The target is a JAB domain-containing protein from Pseudomonadota.

Target sequence: MMIKKYKNLQLHIEYSLIELMTKTAIHHYPNEYGGFLLGCYSDDFTKLYIKDFLWVDKYTNSPMEFRRELNVQIHNFEKIFQETGLYYIGEWHSHPNASAWYSLTDLQAMNNIASCNTVQIHNPILLILSISSNKLLDFNFFMFDESRLVVYE

Starting minibinder sequence: NSGDANTEEGKARRKKKRKKYKKQFDKLNKEFGKLVKEGAISEREQPAYRQKLVALLLNELQYVFR

Predicted starting complex, target first:
């Protein structure tokens, strides 16, 4: 179990899940690839447990870009929550041969998600995996907070 | 991996789909707000309803990551 921290907040994830996400991303090397993060918070919202991920079936990607196509698995989020209690908590994608730091484009994407008050996702997570053709080079978990992405350490 | 993502036909198709998801989101969002205000769904029932809204939102918002 890996634990990352930001102030009084904790992010918990199994190393085996990072390994599986890395393997998935490397399969698409040298192009970016990504999808969604699923998890749950503790009752006081101080602990986030990232338990699963999803990838998308329809996308356009290049070494510098990952674009989701419309037709994301709409029915899966409600069904997954009803069956497992896990819900959408954020996004992930890879940076082939580049740092694990977010771009301005990434920040804008997270802001668009966080701006919808009805769905109550105000602090979505962004995971960036820096990869080579055969291994994970670095990674960061960011949390969107009011117009900026902060890093879990 | 879609082969027509950047063609004029592909762009028009995506715009129509996004408009459709926006309409579905707006309709469901209004219904959800009404049900919550009237007390017709409990706090226990609200999270599943929100996941349905999340799915529509994610399809309405075209995401690019770099």

All structures and changes in binding described here were predicted, and none was measured.

## Variant 1: N1W + V64F

The replacements N1W + V64F sharply reduced predicted binding. In the parent, the best design so far, these loop residues lay at opposite ends of the binder, N1 against target Y59 and V64 against target E65, R67 and T105. The variant could not be placed reliably on the target, so neither replacement could be singled out. The parent was kept.

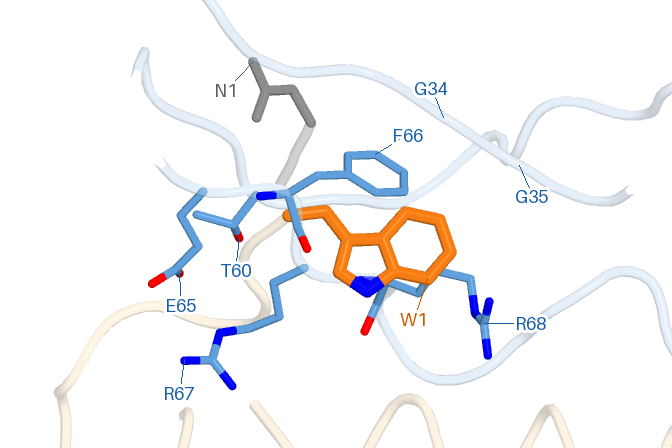
N1W, with the variant laid onto the parent's pose, showing the old side chain in gray, the new one in orange and target residues, including T60, E65 and R67, in blue. Throughout, dashed lines are the polar contacts of just the one model drawn; the text follows the consensus of the predictions, so the two can differ.

## Variant 2: R50E + L56I

Predicted affinity fell steeply with R50E + L56I. In the binder's second helix, R50 had rested against target V119 and Q120, while L56 had no lasting contact. Reversing a charge at the interface was the likelier cause, but the variant's pose was too uncertain to confirm this. Both replacements were dropped.

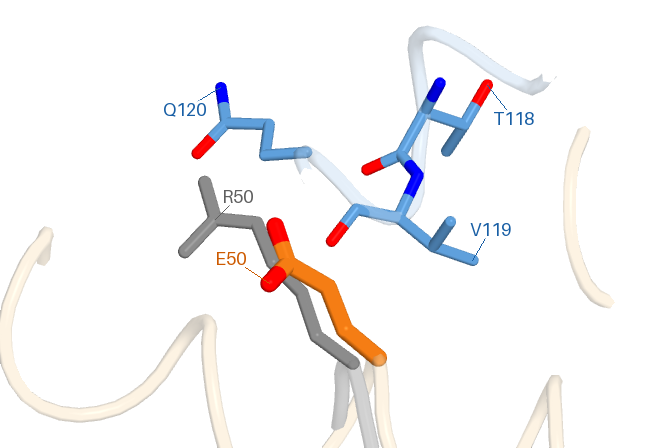
R50E, with the variant laid onto the parent's pose beside target T118, V119 and Q120.

## Variant 3: P47F

P47F was predicted to strengthen binding. The proline, in the second helix, had touched only target F81, whereas phenylalanine reached both F81 and Y87. Fuller cover of this aromatic patch probably outweighed the hydrogen bond that binder Q51 lost to the backbone of target Y88. This variant became the parent.

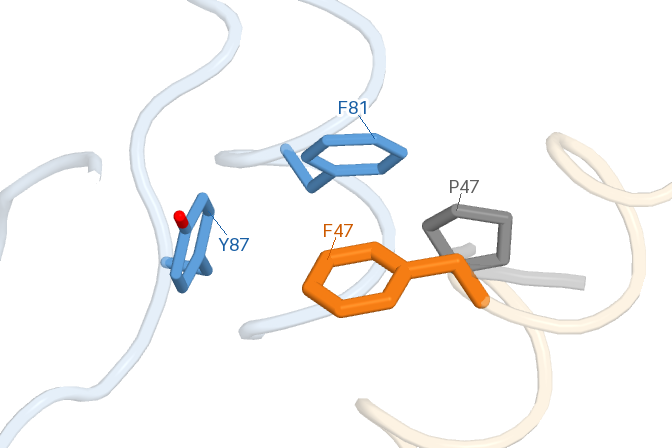
P47F beside target F81 and Y87.

## Variant 4: R14Y + F25I

With R14Y + F25I, the design was much less likely to bind, by the model. In the first helix, position 14 traded an approach to the like-charged target R67 for contact with target L70. F25 had covered target T118 and V119, but the shorter isoleucine only grazed T118. Binder K17 also lost its salt bridge to target E69. Either loss may have contributed, and the parent stayed.

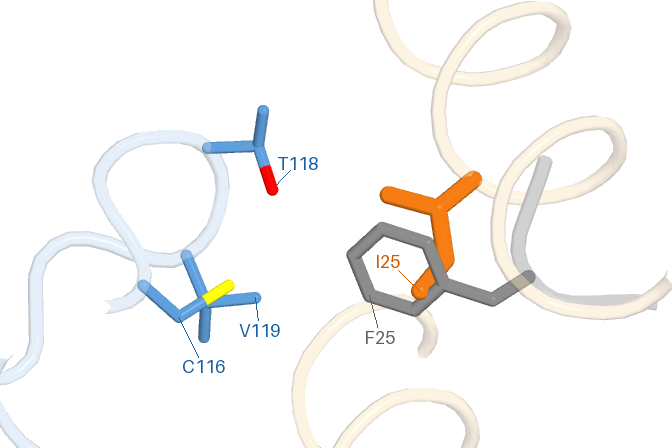
F25I beside target C116, T118 and V119.

## Variant 5: L61N + R66L

L61N + R66L reduced predicted binding and was set aside. Near the end of the second helix, L61 had nestled against target N112 and I113; asparagine instead made a hydrogen bond from its backbone to target R68. At the binder's C-terminus, leucine gave up the salt bridge to target E65 and the backbone's hydrogen bonds to target H95, S103 and D106. This pair alone could not show which loss mattered.

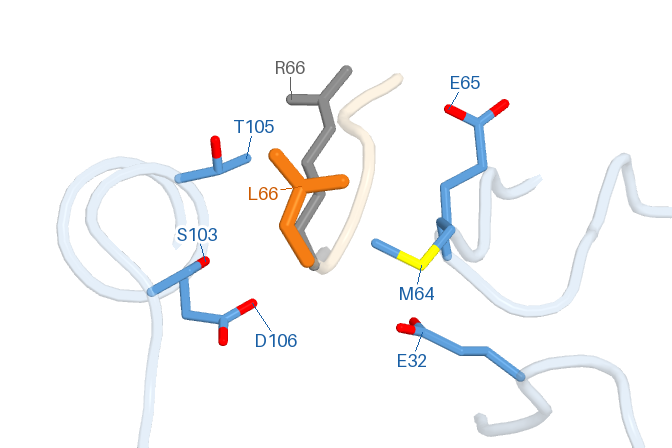
R66L among target E32, M64, E65, S103, T105 and D106.

## Variant 6: N1L + N29T

Predicted binding was essentially unchanged by N1L + N29T. Position 1 lost its faint contact with target Y59 and T60, and threonine at 29, in the first helix, touched target T118 more lightly than asparagine had. Neither asparagine appeared to contribute much. The parent was retained.

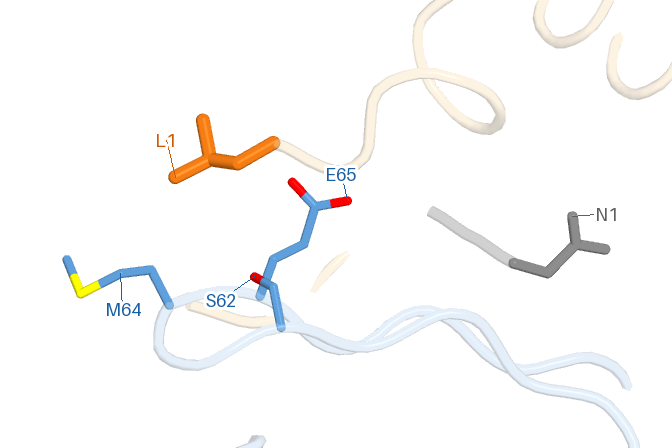
N1L, with the parent laid onto the new pose near target S62, M64 and E65.

## Variant 7: F65N + R66N

F65N + R66N left predicted affinity about level. In the binder's tail, F65 had paired its backbone with that of target F66 and lain against target R68, E91, H93, D106 and A109, while R66 had formed its salt bridge and backbone hydrogen bonds. Neither asparagine held a lasting contact, and the pose shifted. The contacts did not explain why so large a loss was tolerated. The variant was not adopted.

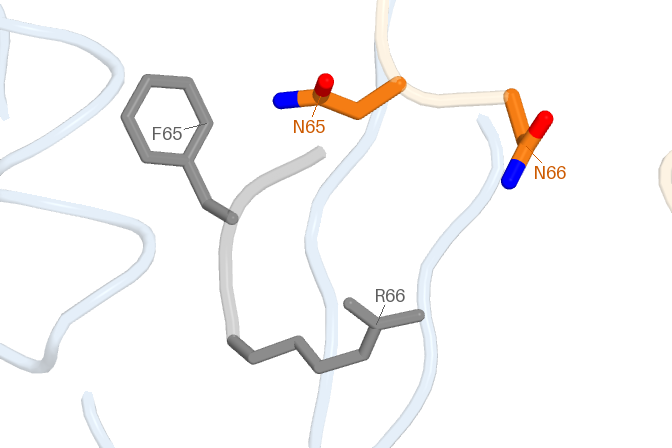
F65N + R66N, with the parent laid onto the new pose and no target residue near enough to draw.

## Variant 8: L61E

L61E was predicted to weaken binding. Glutamate lost the leucine's contacts with target N112 and I113 and only brushed target L70. Together with the earlier pair containing L61N, this suggested that the site needs a nonpolar side chain, since polar groups are costly to take out of water beside an isoleucine. L61 stayed.

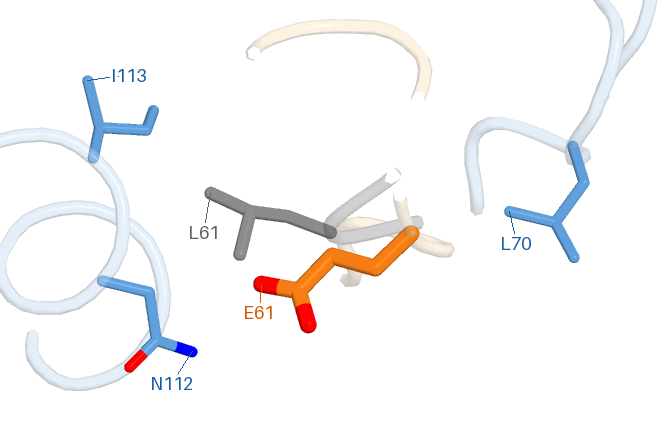
L61E with target L70, N112 and I113.

## Variant 9: A48N + V64L

A48N + V64L greatly impaired predicted binding and was discarded. In the second helix, A48 had sat against target F81, whereas asparagine leaned on target E78. Leucine at 64 kept the valine's contacts with target E65 and R67 and added T105. Losing the small nonpolar contact at 48 was a plausible cause, although the two replacements were not separated.

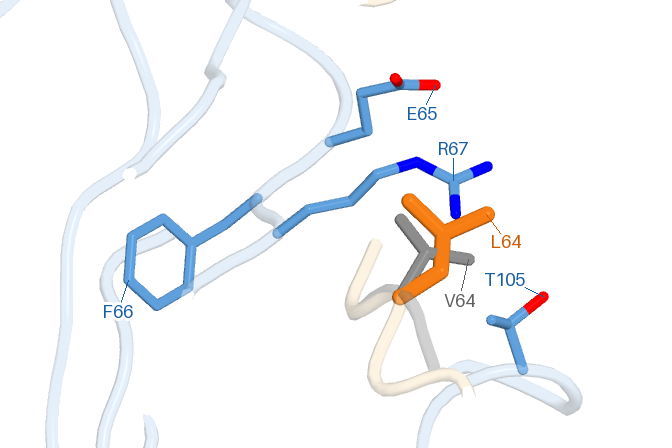
V64L beside target E65, F66, R67 and T105.

## Variant 10: L53F + R66K

Predicted affinity fell far below the parent's with L53F + R66K. Position 53, in the second helix, stayed at the fringe of the interface near target V119. Lysine at 66 kept backbone hydrogen bonds to target H95 and D106 but lost the one to S103 and the salt bridge to E65. Because the pair containing R66N had lost all of these without penalty, they explained the fall poorly. The parent remained.

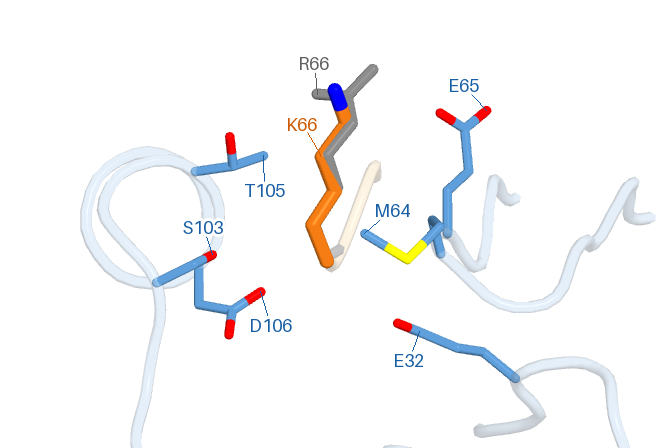
R66K among target E32, M64, E65, S103, T105 and D106.

## Variant 11: G33F

G33F made no appreciable difference to predicted binding. Neither glycine nor phenylalanine at this first-helix position held a contact with the target. Nearby, binder N29 gained a hydrogen bond to target T118, and binder F32 took over from F25 in touching it. The parent was kept.

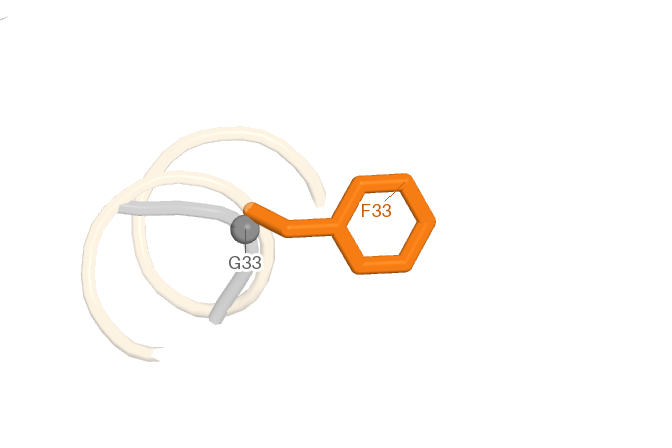
G33F, with no target residue near enough to draw.

## Variant 12: N29E + G33F

N29E + G33F improved predicted binding. Glutamate kept the asparagine's contact with target T118 and added a hydrogen bond to it, while binder F33 and F32 settled against the same threonine. Threonine offers both a hydroxyl and a methyl group, which suits such mixed partners. Since G33F alone had been neutral, the gain appeared to require E29, whether by itself or with F33. Both entered the parent.

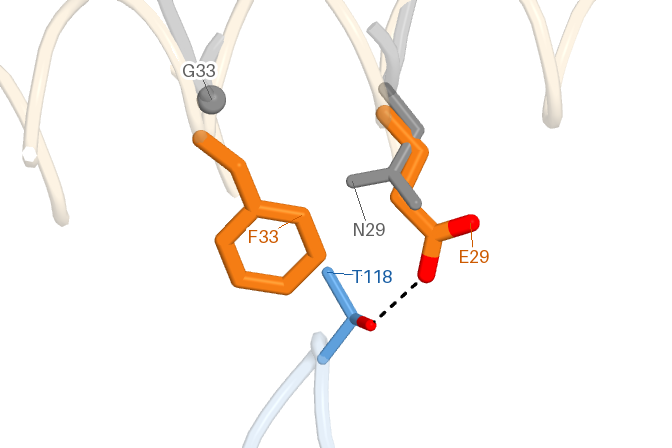
N29E + G33F around target T118.

## Variant 13: A48H + A55I

By the model, A48H + A55I made the design less likely to bind. Histidine at 48 kept target F81 and added E78 and Q82. Isoleucine at 55 pressed against target L70, V72 and F77, where alanine had made only light contacts. The added bulk may have kept the second helix from seating closely, despite the wider reach. Both alanines were retained.

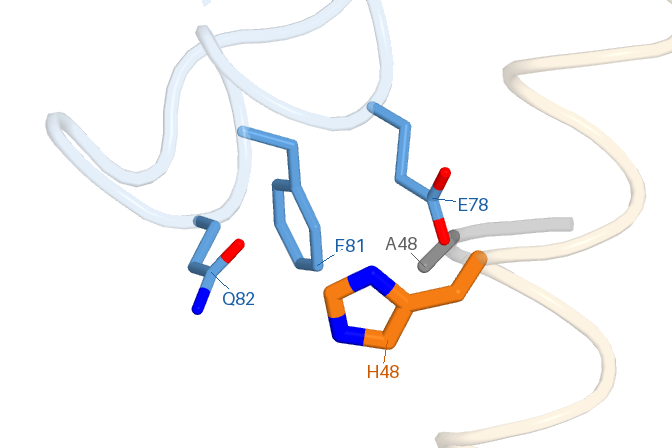
A48H beside target E78, F81 and Q82.

## Variant 14: F47M + V54I

Predicted affinity held roughly steady with F47M + V54I. Methionine reached target F81 and Y87 as phenylalanine had, suggesting that a sizeable nonpolar side chain mattered more there than a ring. Isoleucine kept the valine's contacts with target Y88, V119 and I121, though not F77. The parent stayed as it was.

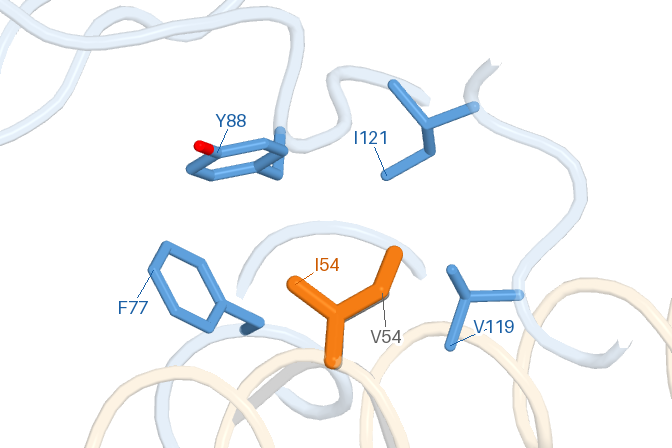
V54I among target F77, Y88, V119 and I121.

## Variant 15: L58Y

L58Y was predicted to impair binding. From the second helix, leucine had filled a hydrophobic pocket formed by target F36, L70, F77, Y88 and I113. Tyrosine gained hydrogen bonds to target Y88 and E91, but lost contact with L70 and F77, along with its backbone's hydrogen bond to target R68. The new polar bonds apparently did not repay the poorer fit, and L58 was kept.

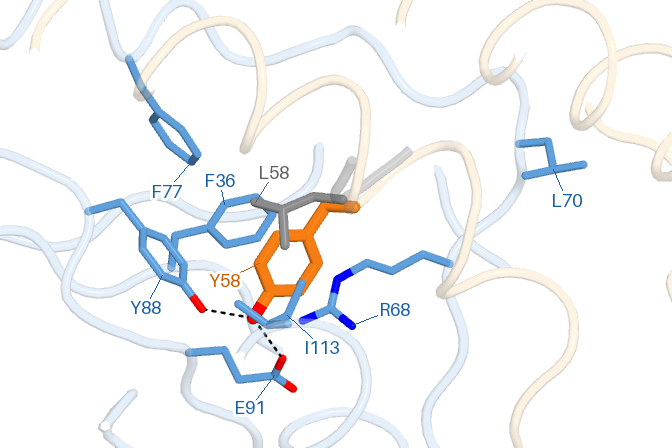
L58Y among target F36, R68, L70, F77, Y88, E91 and I113.

## Variant 16: N59G + Y63N

Predicted affinity rose with N59G + Y63N. In the tail, Y63 had lain against target A109 and I113; the smaller asparagine kept A109 and formed a hydrogen bond to target E91. Glycine at 59 gave up a hydrogen bond to the backbone of target L70. Elsewhere, binder Y21 came to rest on that leucine and binder R13 gained a salt bridge to target E69. The new polar contacts may have helped, but neither replacement could be credited alone. This variant became the parent.

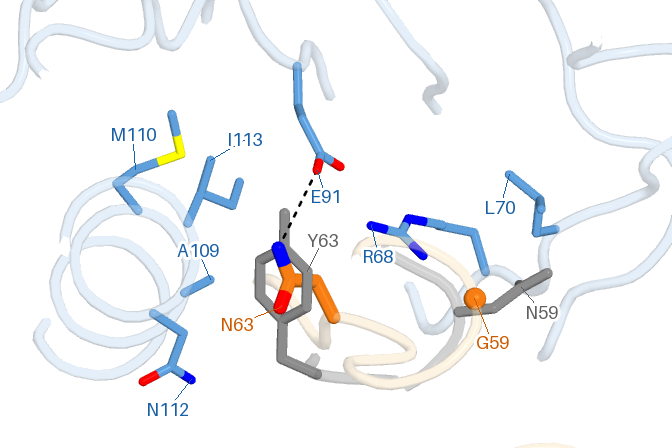
N59G + Y63N with target residues including L70, E91, A109 and I113.

## Variant 17: R13Y + V64Y

R13Y + V64Y left predicted binding much the same and was not carried forward. In the first helix, R13 had formed a salt bridge with target E69 while lying near the like-charged K58; tyrosine hydrogen-bonded to both. Tyrosine at 64 kept the contacts with target E65, R67 and T105 and added a hydrogen bond to E65. Bulk at 64 was therefore unlikely to be the whole reason for the earlier falls involving V64F and V64L.

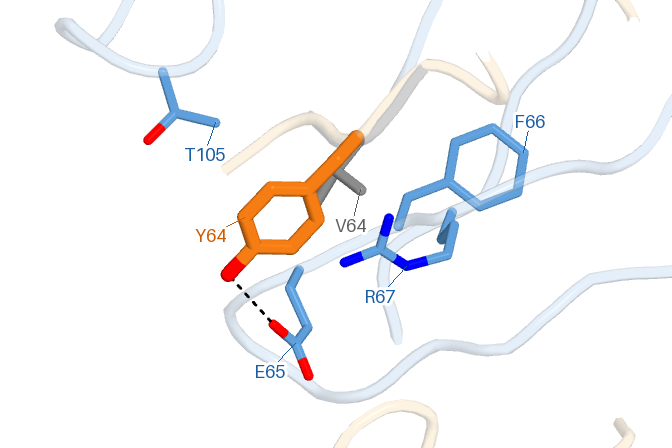
V64Y beside target E65, F66, R67 and T105.

## The resulting design

Variant 16 was the best design overall. It carried N29E + G33F + P47F + N59G + Y63N, its predicted binding was far better than that of the start, and its interface was modelled with confidence.

Final sequence: NSGDANTEEGKARRKKKRKKYKKQFDKLEKEFFKLVKEGAISEREQFAYRQKLVALLLGELQNVFR

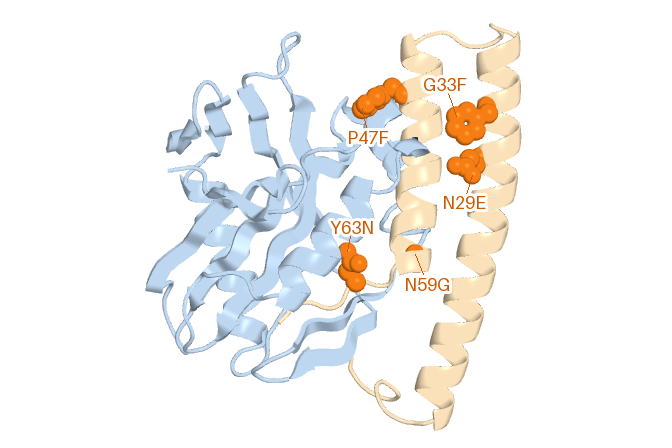
The whole final complex, with the target in pale blue, the binder in pale orange and the side chains that differ from the start as orange spheres.

## What the target wants from a binder

The predictions favored a nonpolar face along the binder's second helix. This meant phenylalanine or perhaps methionine at 47 for target F81 and Y87, valine or isoleucine at 54, leucine at 58 in the hydrophobic pocket, and leucine at 61 against target N112 and I113. Around that core, they favored glutamate at 29 with phenylalanine at 33 on target T118, and glycine at 59 together with an asparagine at 63 that reached target E91. Binder F65 and R66 made extensive contacts, yet could be replaced together with little predicted change.

The clearest things to avoid were a negative charge at binder position 61 and tyrosine at 58. With less certainty, because the evidence came from pairs, the predictions also favored keeping alanine at 48 and 55, and disfavored shortening F25, enlarging L53 or reversing the charge of R50.